The target was a RimJ/RimL family protein N-acetyltransferase from Actinomycetota.

Target sequence: MTLALPTPAVLTDAVVRLEPLTPAHVADLFFASGKDDELWQWMPAATPRTEDDMARIVRSLVDNPARVPYAVIHEGRAIGSTSFCDVPGFDLSVEIGWTWYGRAYWRTAVNTSCKVLLIDHVFGGHEHNRVLLKTDDRNTRSQRAIARIGGVHEATLRRHRPRPDGTWRDTVCFGILREEWPAHRARLTGR

Starting minibinder sequence: MDILDLFTDEELEKAKKQFSNYMDVYFGGPGGMKVLKEKFSEKEVDRLFKEFLYENFPKYVYNR

Every structure and binding outcome here was computed, and none was measured.

The first trial, Y26->L in the binder's first helix, was likely a large improvement. Leucine lost tyrosine's hydrogen bond to the target's P162 backbone and its contact with R163, but still packed against P44, P162 and P164 and kept a backbone hydrogen bond with A46. The binder's Y22 also gained hydrogen bonds to the target's S60 and N64. Perhaps the smaller, nonpolar side chain fitted better among the prolines and let the helix settle. The mutation was kept.

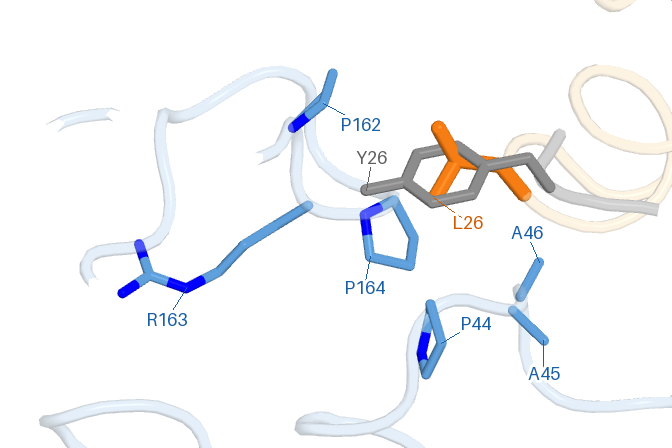
Y26->L near the target's P44, A46 and P162 to P164, with the old side chain gray, the new one orange and target residues blue. Here and below, any dashes link polar atoms that lie close in one sampled model; the text goes by what most predictions agree on, which may be fewer bonds.

The binder with K59->Y, in the third helix, was predicted to match the best design so far. Neither side chain touched the target consistently, and the mutation was dropped.

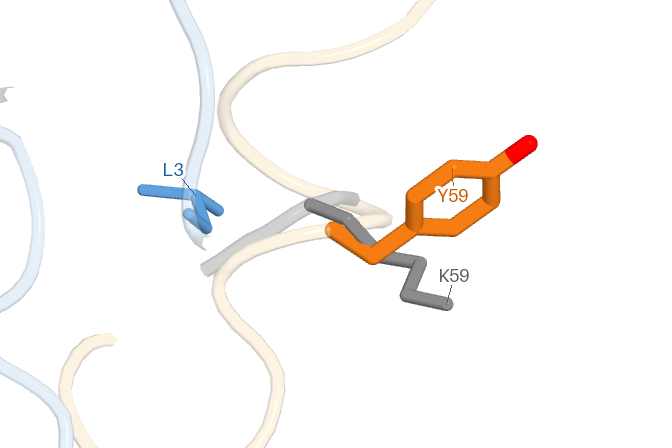
K59->Y near the target's L3.

For D24->N, P30->K, F40->L and E44->Q together, the computed outcome was a large loss. In the binder's loop, L40 held the target's W168 but no longer reached P162 or G166. Q44 left W168, and the binder's Y22 lost its hydrogen bonds. Both patches loosened, though no single mutation could be blamed.

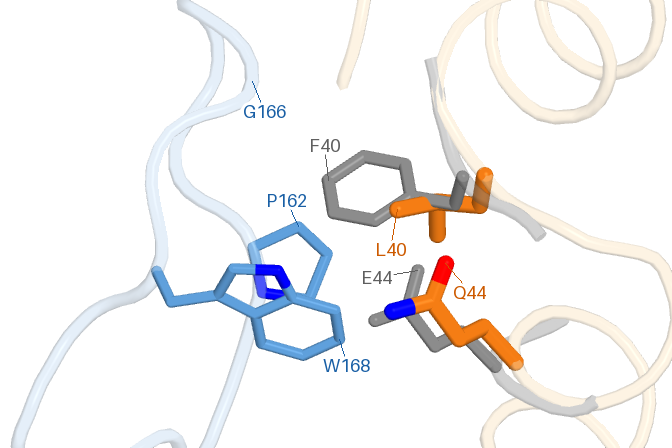
F40->L and E44->Q near the target's P162, G166 and W168.

The prediction for E44->M with Y54->I, both in the third helix, was weaker binding. The new side chains still packed on the target's W168 and P88, respectively. However, the binder's R47 lost its hydrogen bonds to the backbone of the target's R159 and H160, so the cost may have been indirect.

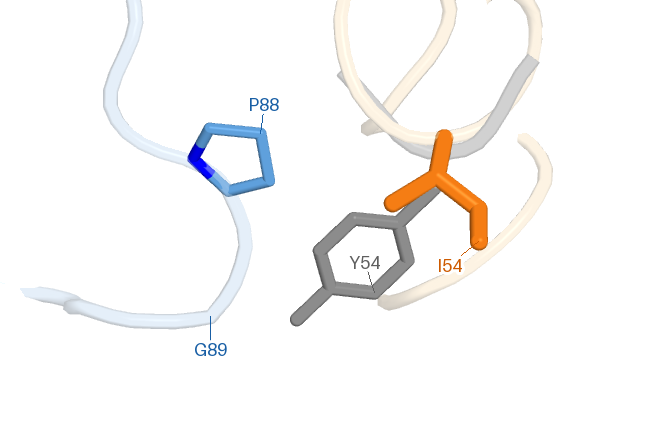
Y54->I near the target's P88 and G89.

For N21->D with K59->Y, the binding outlook was likely neutral. Neither position had a lasting target contact before or after, and the pair was set aside.

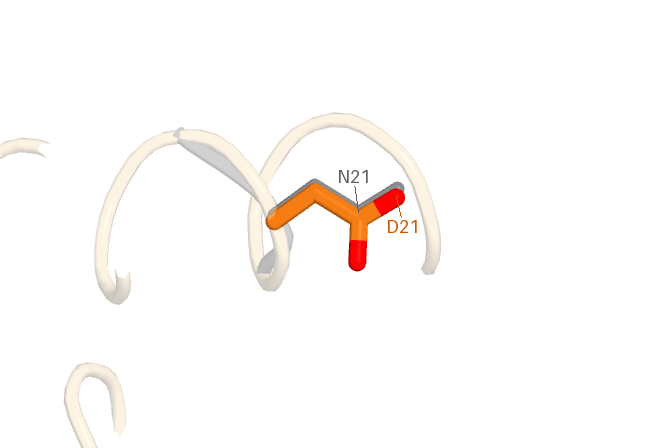
N21->D, with no target residue close enough to draw.

The variant with V25->A, L26->M, F27->M and K39->M was expected to lose much of its affinity, and no reliable complex emerged. V25 had packed on the target's A45, R56 and I57, while L26 and F27 had met P164. Shrinking the valine and making its neighbors more flexible plausibly undid a snug hydrophobic fit.

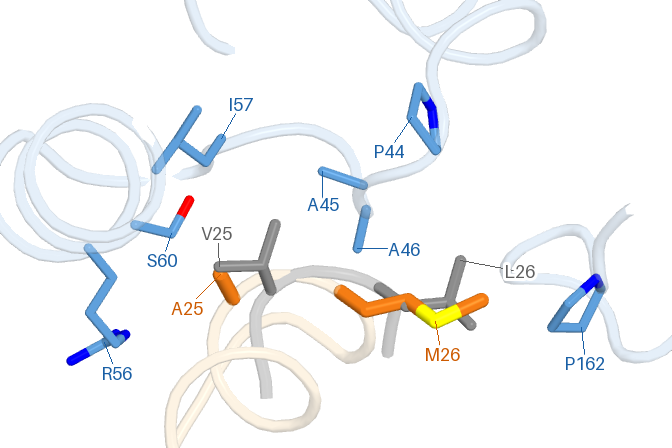
L26->M and V25->A near the target's P44, A45, A46, R56, I57 and P162.

Q18->L with Y22->E, both in the first helix, was likely an improvement. L18 packed against the target's D63, whereas glutamine had only grazed N64. E22 gave up tyrosine's contacts with the target's S60, but kept a hydrogen bond to N64 and formed a salt bridge with R67. An acid beside that arginine offered a sensible explanation, though leucine may have contributed. Both mutations were carried forward.

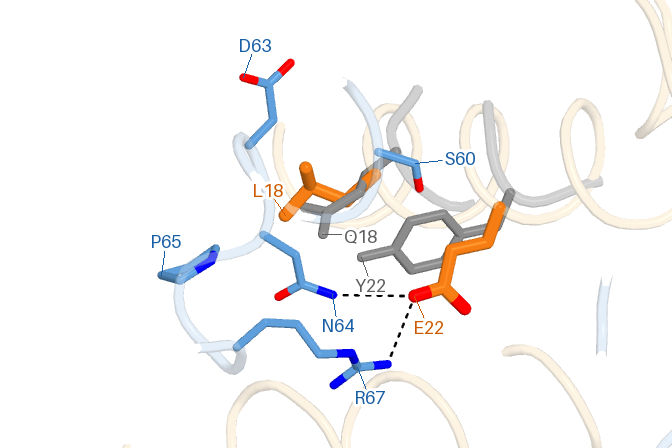
Y22->E and Q18->L near the target's S60, D63, N64 and R67.

The binder with L36->R and N63->H was predicted to fall far short of the best design so far. The old residues had only brushed the target's P162 and T2, and the new ones made no consistent contact. The binder's R47 also lost its hydrogen bond to the target's H160. These small changes did not explain so large a drop.

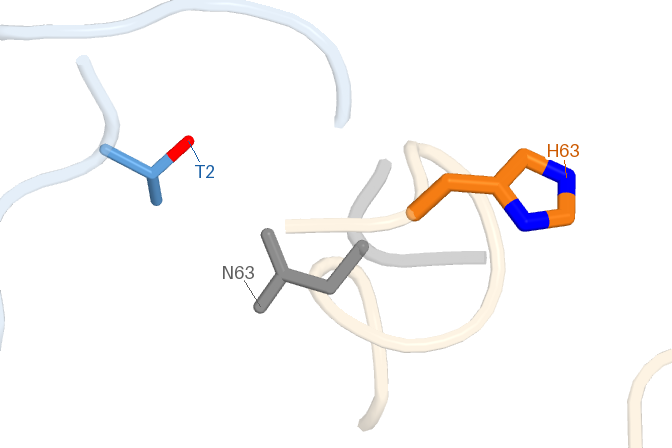
N63->H near the target's T2.

For L36->M with E44->D, the computed outcome was a wash. M36, in the second helix, packed on the target's P162, and D44 stayed against W168. The binder's R47 lost contacts with H160 and W168, perhaps offsetting any benefit. Neither mutation was kept.

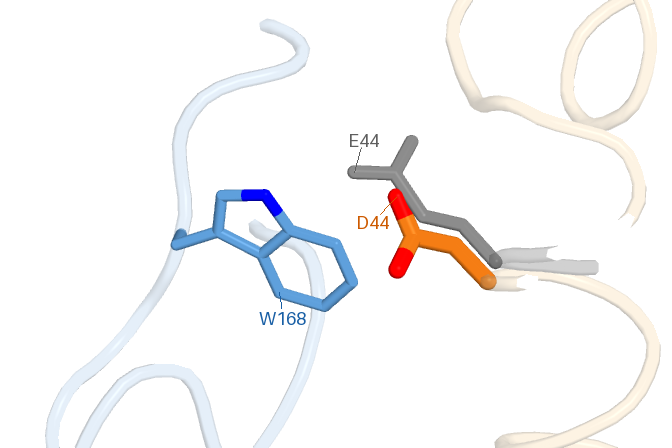
E44->D near the target's W168.

The prediction for D24->P, F40->I, E44->R and K59->R was much weaker binding, with no dependable placement on the target. Proline could have distorted the first helix just before the binder's V25 and L26, while I40 and R44 replaced residues that had packed on the target's W168. Their effects could not be separated.

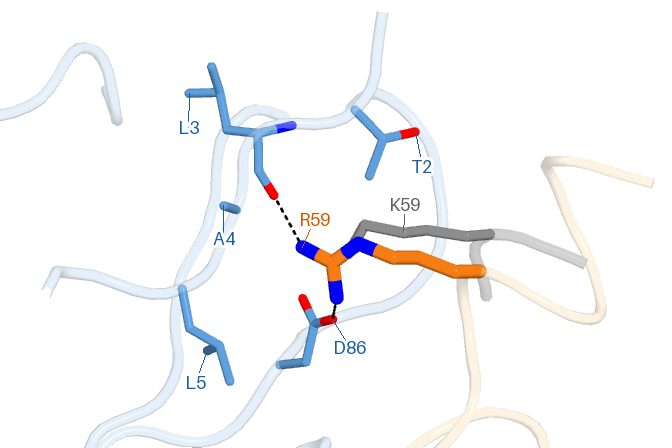
K59->R near the target's T2, L3, L5 and D86.

For L4->R, A15->V, N56->M and K59->Y, the binding outlook was likely positive. R4 and V15 stayed clear of the target. M56 traded asparagine's hydrogen bonds with the target's N64 and R67 for packing on P65. Y59 now lay against the target's P65, A66 and D86, with its hydroxyl well suited to its hydrogen bond with D86. Since K59->Y had twice been neutral, any benefit from it probably depended on the accompanying or earlier mutations. All four were carried forward.

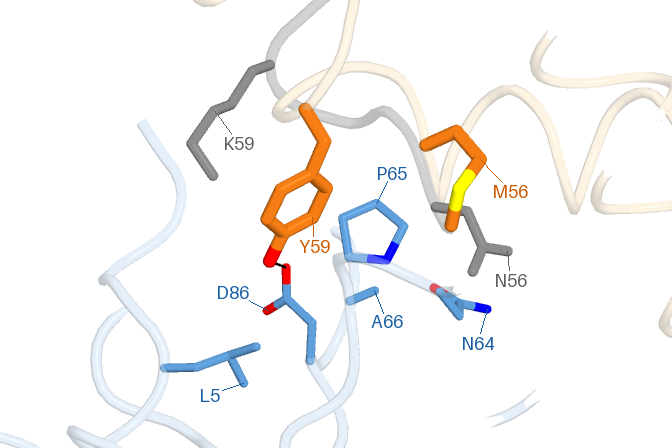
K59->Y and N56->M near the target's N64, P65, A66 and D86, with the old binder laid onto the new pose.

The variant with F40->L, R47->T, L48->N and E55->R was expected to lose affinity sharply, and could not be placed with confidence. Threonine was probably too short for R47's hydrogen bonds to the target backbone, and asparagine put a polar group where L48 had packed on the target's P162 and W168. R55 also brought positive charge near the target's R67. Any of these could have mattered.

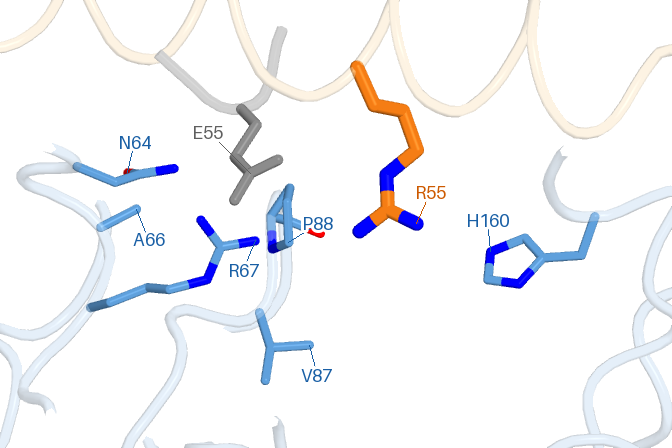
E55->R near the target's A66, R67 and P88, with the variant laid onto the earlier design's pose.

The combination of L18->F, L26->Y, R47->M and M56->Q was likely a large setback. Y26 hydrogen-bonded to the backbone of the target's P162 and R163, but M47 could not make arginine's bonds to R159 and H160. F18 shifted from the target's D63 to N64, Q56 left P65, and the binder's E22 lost its links to N64 and R67. As in the first trial, tyrosine's extra hydrogen bonding at position 26 came with the poorer prediction.

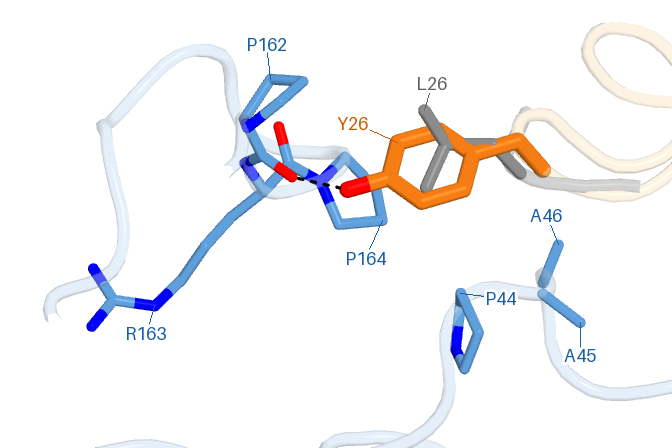
L26->Y near the target's P44, A46, P162, R163 and P164.

The binder with E22->L alone was predicted to do far worse than the best design so far, and had no convincing bound arrangement. Leucine could supply neither the hydrogen bond to the target's N64 nor the salt bridge with R67. Tyrosine had also bonded to N64, suggesting that this position needed a polar tip.

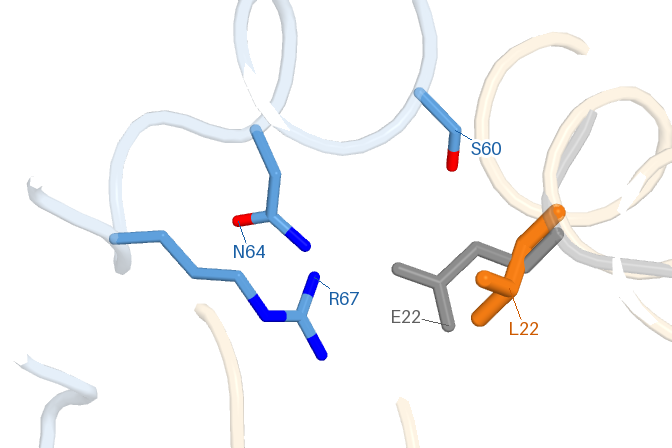
E22->L near the target's S60, N64 and R67, with the variant laid onto the earlier design's pose.

For D24->Y alone, the computed outcome was a large loss, again without a reliable complex. Aspartate had scarcely touched the target's R56, so direct contacts explained little. Its negative charge may have helped near that arginine, or the ring may have crowded the site.

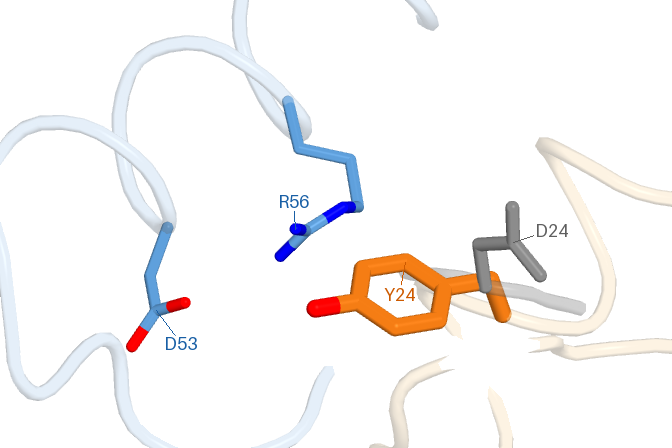
D24->Y near the target's D53 and R56, with the variant laid onto the earlier design's pose.

The prediction for F40->L alone was essentially unchanged binding. Leucine lost the target's G166 but still covered P162 and W168, so an aromatic ring appeared dispensable. This suggested that the earlier losses involving F40->L owed more to its companion mutations. It was not kept.

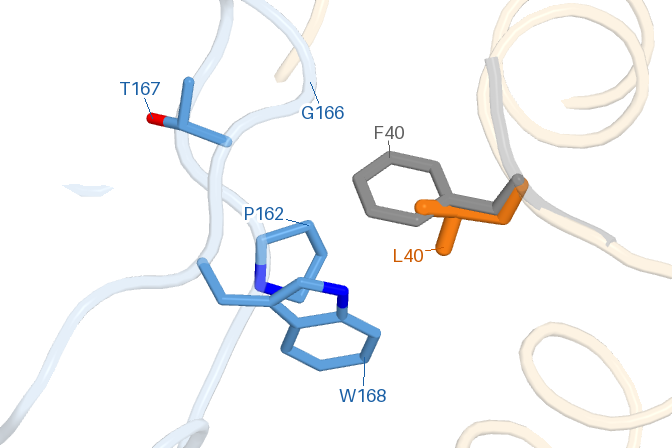
F40->L near the target's P162, G166 and W168.

For P30->E with F40->Y, the binding outlook was likely neutral. E30, like proline, only skimmed the target's R56. Y40 kept phenylalanine's packing and added hydrogen bonds to the backbone of the target's R163, G166 and T167, perhaps merely replacing bonds to water. The pair was dropped.

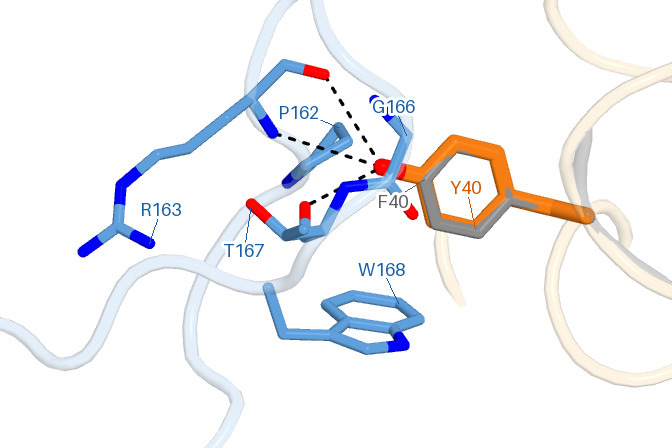
F40->Y near the target's P162, R163, G166, T167 and W168.

The best design overall came from the eleventh trial and was predicted to bind far better than the start. It carried L4->R, A15->V, Q18->L, Y22->E, Y26->L, N56->M and K59->Y.

Final sequence: MDIRDLFTDEELEKVKKLFSNEMDVLFGGPGGMKVLKEKFSEKEVDRLFKEFLYEMFPYYVYNR

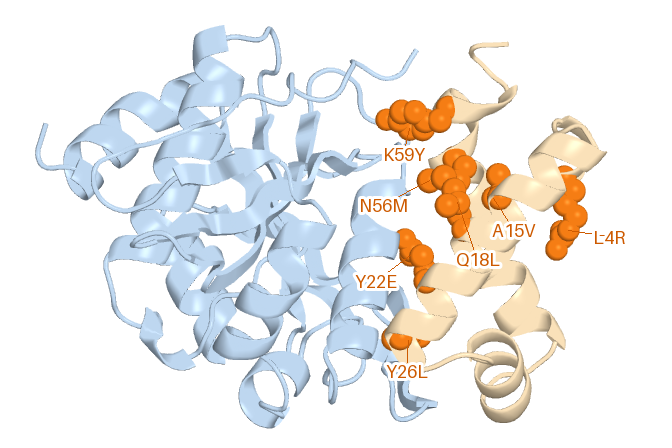
The whole final complex, with the target pale blue, the binder pale orange and side chains that differ from the start as orange spheres.

On the binder's first helix, the predictions favored a nonpolar run of V25, L26 and F27 against the target's A45, I57 and nearby prolines, with leucine clearly preferred to tyrosine at 26. They also favored a polar residue at 22, with glutamate meeting the target's N64 and R67.

At the target's P162 and W168, the favored designs placed hydrophobic side chains at binder positions 40 and 48, with phenylalanine, leucine or tyrosine tolerated at 40. They also kept the binder's R47 to reach the backbone of R159 and H160. Further along, the predictions favored M56 and Y59 against the target's P65, A66 and D86, with Y54 on P88, though these positions were supported only by combined mutations.

The clearest things to avoid were leucine at binder position 22 and tyrosine at 24, each predicted to be very costly alone. Combinations that replaced R47 or disturbed positions 25 to 27 also fared badly, and extra hydrogen bonds did not by themselves improve predicted binding.